Reading a minibinder interface on tRNA dimethylallyltransferase

A phenylalanine with a lysine on one side and two arginines on the other marks this site on bacterial tRNA dimethylallyltransferase, offering a binder an oily ring amid positive charge. Every structure and outcome described here is computed, and none is measured.

Target: MSTHPKILVIVGPTASGKTALALSIAKKIPVEIISADSRQIYKYLTIGTAKPTEQELDQIHHHFIDHLEPNQKFNAGDFQEQGRKVISEILEKKKLPVIVGGTGLYVKAIIDGFFEQPEISGEVRTLLEHRLVREGKDALFKELQSIDPESASTMDASKFRRVIRALEIFHETGTPISQFHKKHNVTLMYDAHFFGLNWERSVLYERINNRVDRMFGEGFLEEVKQLKKNGYDDRFQSLQTVGYKEAYAFLRNEISKERMIELMKQNTRRFAKRQMTWFRKEERIQWFDLSSEDQIELIAEKIVDQLSTRVNKMKKM

Starting binder, 67 residues: LDLDDPEVRELVEFYLKEYMRLAKRFKELVESGAPEEEVMVQLVRIWLNFQDLEDQYEDFFGEPLFQ

Here is the predicted structure of the unmutated complex.
Amino acid sequence: MSTHPKILVIVGPTASGKTALALSIAKKIPVEIISADSRQIYKYLTIGTAKPTEQELDQIHHHFIDHLEPNQKFNAGDFQEQGRKVISEILEKKKLPVIVGGTGLYVKAIIDGFFEQPEISGEVRTLLEHRLVREGKDALFKELQSIDPESASTMDASKFRRVIRALEIFHETGTPISQFHKKHNVTLMYDAHFFGLNWERSVLYERINNRVDRMFGEGFLEEVKQLKKNGYDDRFQSLQTVGYKEAYAFLRNEISKERMIELMKQNTRRFAKRQMTWFRKEERIQWFDLSSEDQIELIAEKIVDQLSTRVNKMKKM
Amino acid sequence: LDLDDPEVRELVEFYLKEYMRLAKRFKELVESGAPEEEVMVQLVRIWLNFQDLEDQYEDFFGEPLFQ
Repeated sequence: MSTHPKILVIVGPTASGKTALALSIAKKIPVEIISADSRQIYKYLTIGTAKPTEQELDQIHHHFIDHLEPNQKFNAGDFQEQGRKVISEILEKKKLPVIVGGTGLYVKAIIDGFFEQPEISGEVRTLLEHRLVREGKDALFKELQSIDPESASTMDASKFRRVIRALEIFHETGTPISQFHKKHNVTLMYDAHFFGLNWERSVLYERINNRVDRMFGEGFLEEVKQLKKNGYDDRFQSLQTVGYKEAYAFLRNEISKERMIELMKQNTRRFAKRQMTWFRKEERIQWFDLSSEDQIELIAEKIVDQLSTRVNKMKKM
Repeated sequence: LDLDDPEVRELVEFYLKEYMRLAKRFKELVESGAPEEEVMVQLVRIWLNFQDLEDQYEDFFGEPLFQ
């Protein structure tokens, strides 16, 4: 039986209980966690990113937590490359890799190899922009129709941003963007089982608001002051994220403390909404609707049972 | 388009800031007498910026930017 190695993927917005679910599963089967979170990957951004506690990190190995210094750059291609090496290492240990995250691009990159691109210099984009001027949108669209008729059927020449993007991918990779997606689907590297945690919007927002209040009680401002003292500031990609952006504005006296807290709550709710928009497009996800955290243990049991379910031909001959 | 929605305002303001940068560059190219093709490429970049806004709005809100 030529089955791909099993991988578990747990997705959901911030404050949805993804970590708690992953830890509950870890109590039942041997796993290691791969964090697909573009914020928790950075050292020192602990309280404001709601990283797993030191105790939780000691219980189960979490990869890509505290992986980078705040001044380092990291993209989805880096995550794909390094993350796939980690998957292989976990499988060699006879453990189940469990990907946990709210960063949809990271999840797609590690599982599907989303845009297996060479390093992008922008040269292809620039050449296509010049071609749009010289040749016009209809000429570029005719080329797209020739190389990728499936993609062309979903648009017209007036959508020349989409046309340029599809041509850019083809010119960089040699593969039409539609065939690139089919190639990923047909060439499965992993037997990936996707599960998502969904909350009623108003309940999720209350959970978010409460989490922000707890961050301040846990010493979030002291964390940001220490980051500033160490020479990190909000010009770095890592610190332009929700929570830290507002805290740096407060420390510069641009806003009051109460305004900072209000903005953090508002912007965290927006961040969560954006995360859900990403995941709603992913048809592989089996969604669980939660009304309380008490349900997480039962959900973990259901997931473990589904992973353990043997597909038998119920045969008598 | 609901600019009273803070989420809509945040997205639109991001692309408006990018537009301002691109428009400044366009003005510089015209004033310096840059080649016509370079001026037109800069206009294309401005237009691409607005198409990106449309795509990101639809992605984020699940509906088109303009009805």

That phenylalanine is the target's F160. The binder's second helix lays W47 and L48 against it, M40, V41 and V44 against the target helix carrying L132 and V133, and acidic side chains against the target's R161 and R162. Each candidate makes two swaps in the binder and is compared with the working design, the best so far.

What is the binding verdict on R45A with F60L?

Prediction: unfavorable, with much weaker binding. Both swaps lie in the second helix. The binder's R45 had formed a salt bridge with the target's E129, which alanine cannot do, while F60 only grazed the target's T277. The lost bridge is a plausible cause, but no reliable pose emerges to check it. The starting binder remains the working design.

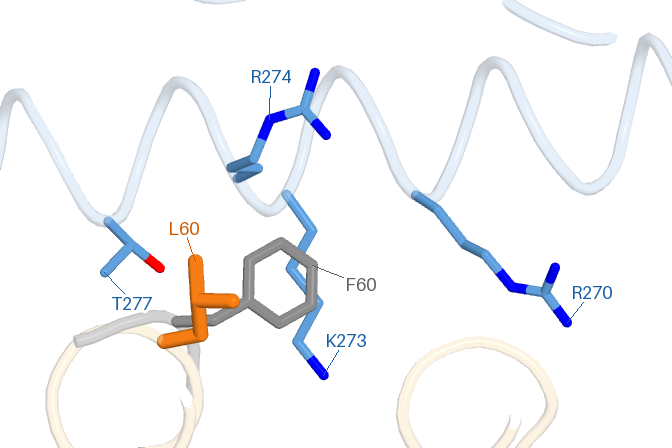
F60L laid onto the earlier pose near the target's R270, K273, R274 and T277, with the old side chain gray, the new one orange and target residues blue. In every panel, a dashed line is a polar contact in that particular model; the text counts only contacts that most of the models share.

Could V41T with E58D boost the binder's affinity?

Prediction: no, it likely reduces binding. In the second helix, V41 rested on the target's E129, H130 and V133, and the more polar threonine loses V133. Aspartate at 58, one carbon shorter than glutamate, gives up a salt bridge to the target's R162. Either loss could matter, and neither swap is kept.

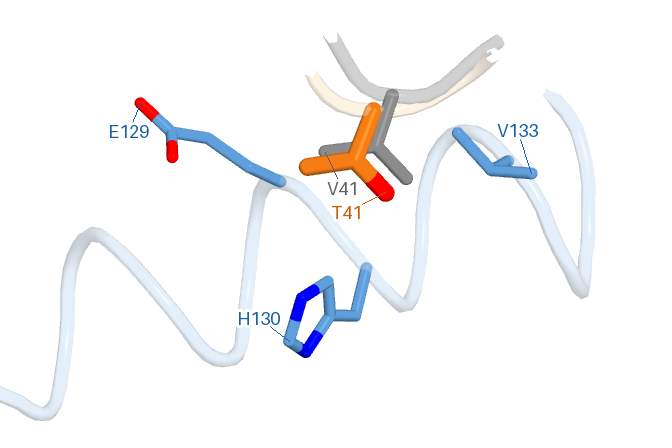
V41T beside the target's E129, H130 and V133, with the old binder laid onto the new pose.

Would dropping D52E with Q56N from the panel mean missing a better binder?

Prediction: yes, keep it, as it should bind better. The longer E52 hydrogen-bonds to the backbone of the target's E116, despite their like charges. It still touches the target's R161, though the salt bridge passes to the binder's D55. One helical turn along, Q56 had no lasting contact, whereas N56 lies against the target's F114 and bonds to its backbone. The binder's L11 also gains the target's F115. A new grip on this loop probably explains the gain, and both swaps enter the working design.

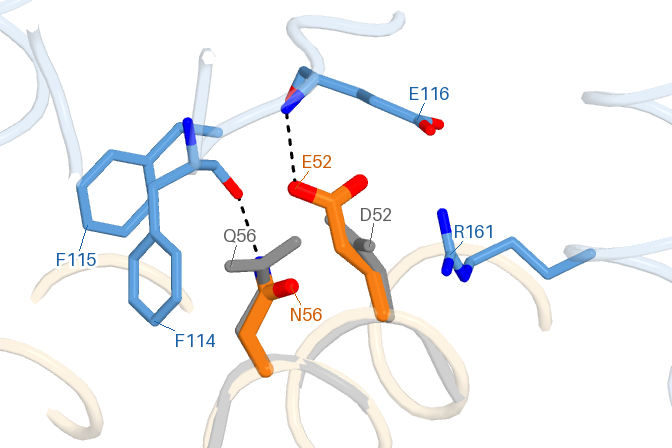
D52E and Q56N among the target's F114, F115, E116 and R161, with the old binder laid onto the new pose.

Does binding get worse or better with E7I and R45D?

Prediction: much worse, most likely. E7, in the first helix, hydrogen-bonded to the backbone of the target's G104 and L105, which an isoleucine side chain cannot do. Aspartate at 45 would face the target's E129 with a like charge. No dependable pose is found, so both explanations are inferences. The pair is discarded.

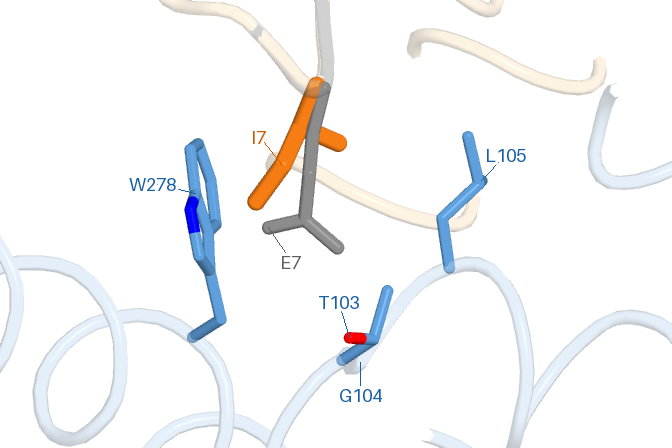
E7I laid onto the earlier pose near the target's T103, G104, L105 and W278.

Would D55S with F61Y outcompete the working design?

Prediction: no, plausibly it would lose. The binder's D55 bridged both R161 and R162 of the target, while serine manages only a hydrogen bond to R162. Its neighbor E52 switches from the target's E116 to a salt bridge with R161. Y61 keeps the backbone bond that F61 made to the target's K281, so the missing charge at 55 seems the likelier cause. The working design stands.

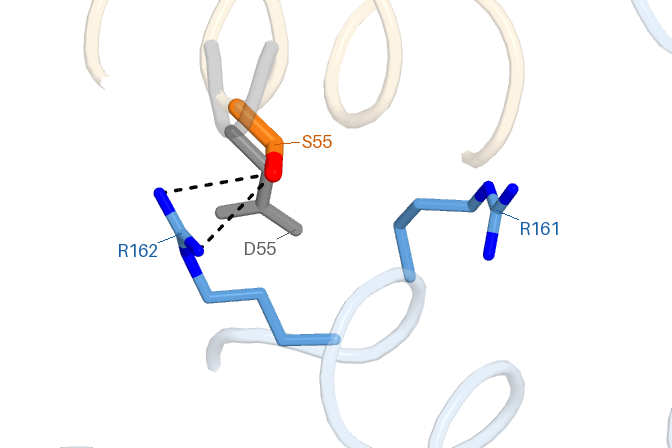
D55S beside the target's R161 and R162.

How does E38N with Q51W compare with the working design in affinity?

Prediction: it falls far short. In the second helix, E38 only brushed the target's H130, but Q51 hydrogen-bonded to the backbone of the target's S158 and R161 and nestled against F160. Tryptophan is probably too bulky there and cannot reproduce the amide's bonding. The model settles on no trustworthy pose, and neither swap stays.

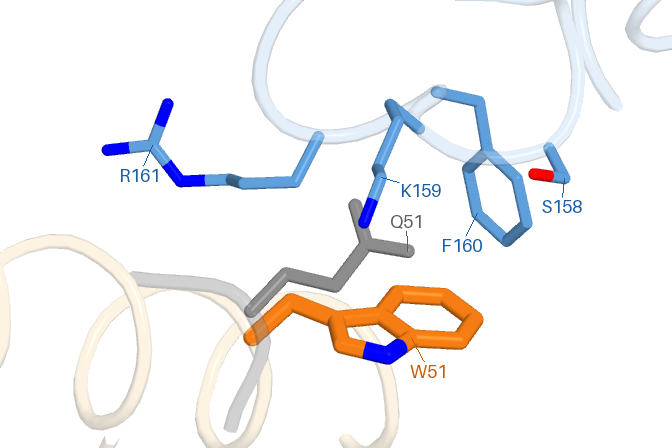
Q51W at the target's S158, K159, F160 and R161.

What is the binding verdict on R45K with Q51V?

Prediction: unfavorable, with far weaker binding. Lysine keeps the charge that the binder's R45 offered the target's E129, but is shorter and lacks arginine's flat, multi-donor tip. Valine at 51 has no polar group for the backbone of the target's S158 and R161. With no convincing pose, the two effects cannot be separated, and both swaps are dropped.

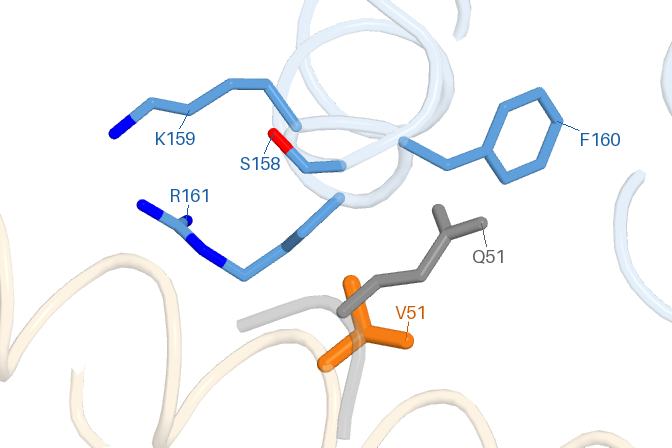
Q51V at the target's S158, K159, F160 and R161.

Could R21H with N56G strengthen the binder's hold?

Prediction: no, it likely weakens binding. R21, in the first helix, formed a salt bridge with the target's E119, and the shorter, mostly neutral histidine finds no steady partner. Glycine at 56 loses the target's F114 and may also loosen the helix. The pose shifts, taking the binder's E10 off the target's N75 and A76, and L11 off F115. The working design is unchanged.

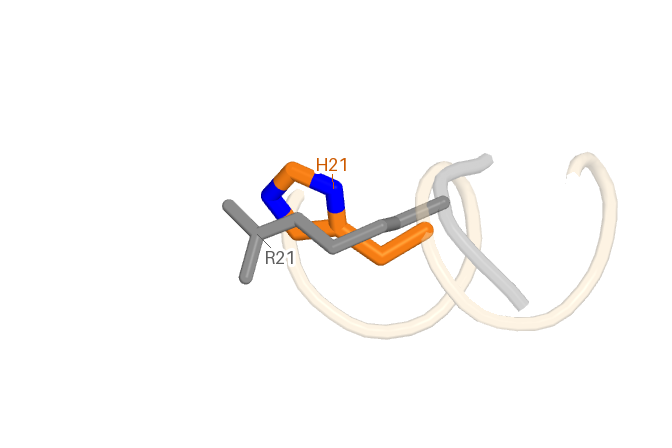
R21H, with the old binder laid onto the new pose and no target residue close enough to draw.

Would leaving out W47K with L48D mean missing a better binder?

Prediction: no, leave it out, as binding declines. Lysine at 47 still touches the target's F160, though without a broad ring. The binder's L48 lay among the target's E129, F160, R161 and I164, while aspartate touches only R161. Placing two charges against a largely oily patch probably costs more than it returns.

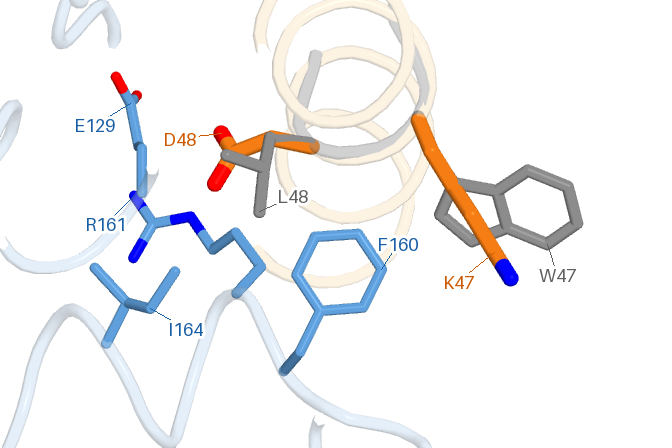
L48D and W47K near the target's E129, F160, R161 and I164.

Is binding worse or better with F14Y and F60E?

Prediction: most likely far worse. In the working design, the binder's F60 sits against the target's G104, L105 and W278. Glutamate keeps only L105 and seems poorly suited to that nonpolar surface. In the first helix, F14 touched the target's G77 and F115, but Y14 holds neither here, and the binder's L11 and Y15 also leave F115. Either swap could have started this unraveling, and the pair is rejected.

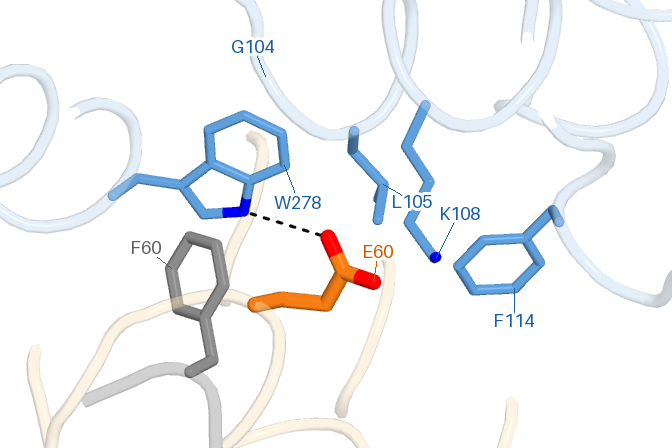
F60E near the target's G104, L105, K108, F114 and W278.

Would R21Y with E38M outcompete the working design?

Prediction: no, it would probably lose. Tyrosine at 21 still touches the target's E119, but a neutral hydrogen bond replaces the salt bridge. Methionine at 38 gives up a marginal contact with the target's H130. As with histidine, the result suggests that position 21 benefits from positive charge. Neither swap is kept.

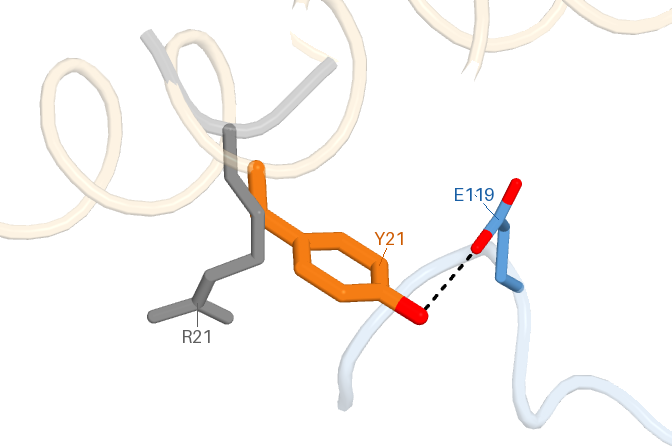
R21Y beside the target's E119.

How does F14Y with L48V compare with the working design in affinity?

Prediction: it outperforms the working design. Y14 now preserves phenylalanine's contacts with the target's G77 and F115, which points to F60E as the likelier trouble earlier. V48 stays hydrophobic, keeping the target's F160 and R161 while losing E129 and I164. The binder's Q51 shifts its packing from F160 and R161 to K159. These contacts do not explain the gain, and neither swap can claim it alone. Both join the working design.

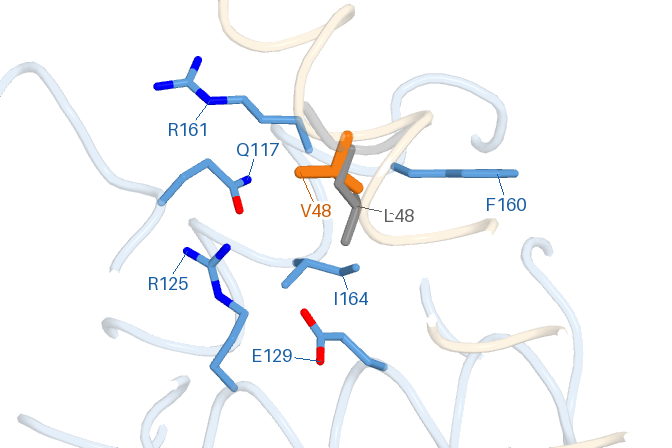
L48V among the target's Q117, R125, E129, F160, R161 and I164.

What is the binding verdict on L11T with E52K?

Prediction: unfavorable, with much weaker binding. Lysine at 52 gains a salt bridge with the target's E116, but loses the bond to its backbone and brings positive charge near the target's R125. In the first helix, threonine at 11 touches the target's F114 instead of leucine's partner, F115. An attractive new charge pair apparently cannot offset the other changes, and both swaps are dropped.

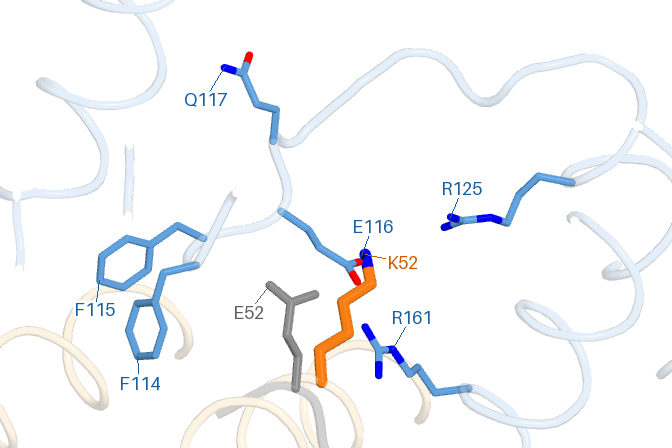
E52K among the target's F114, F115, E116, Q117, R125 and R161.

Could R45P with F60I boost affinity?

Prediction: no, it likely reduces binding sharply. Proline removes the binder's salt bridge to the target's E129 and probably distorts the second helix. Branched isoleucine may fit the target's G104, L105 and W278 less well than a flat ring. No credible pose results, and the working design stays.

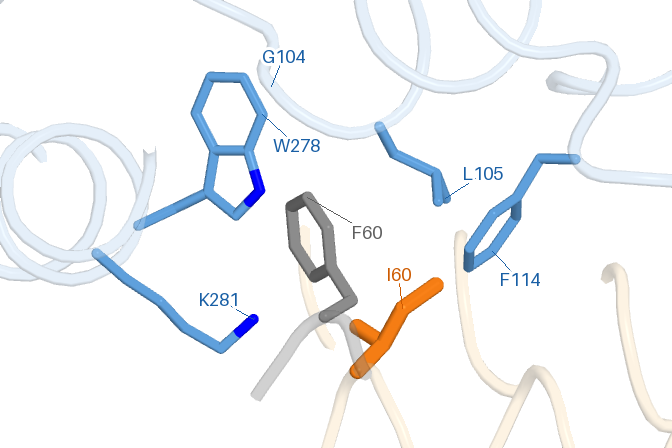
F60I laid onto the earlier pose near the target's G104, L105, F114, W278 and K281.

The best design overall carries F14Y, L48V, D52E and Q56N. It is predicted to bind far better than the starting binder, with a confidently modelled interface.

Final binder: LDLDDPEVRELVEYYLKEYMRLAKRFKELVESGAPEEEVMVQLVRIWVNFQELEDNYEDFFGEPLFQ

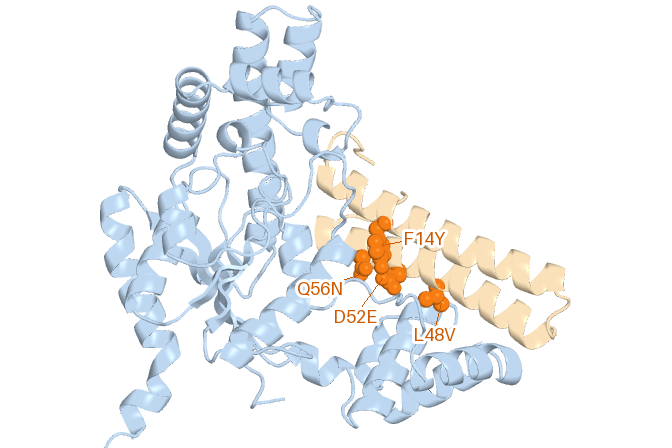
The whole final complex, with the target pale blue, the binder pale orange and the side chains changed from the start as orange spheres.

The predictions favor nonpolar side chains at binder positions 47 and 48 for the target's F160, and at 41 for V133. They also favor leucine at 11 and an aromatic ring at 14 for the target's F115, and phenylalanine at 60 for L105 and W278. Among polar residues, the binder's Q51, E52 and N56 bond to target backbone, D55 pairs with the target's R161 and R162, and arginines at 21 and 45 meet the target's E119 and E129.

The predictions discourage charges at 47, 48 and 60, lysine at 52, and loss of the charge at 21 or 55. Every candidate that replaced R45 or Q51 lost its pose, so those two look safest left alone. Since swaps always came in pairs, each preference remains an inference.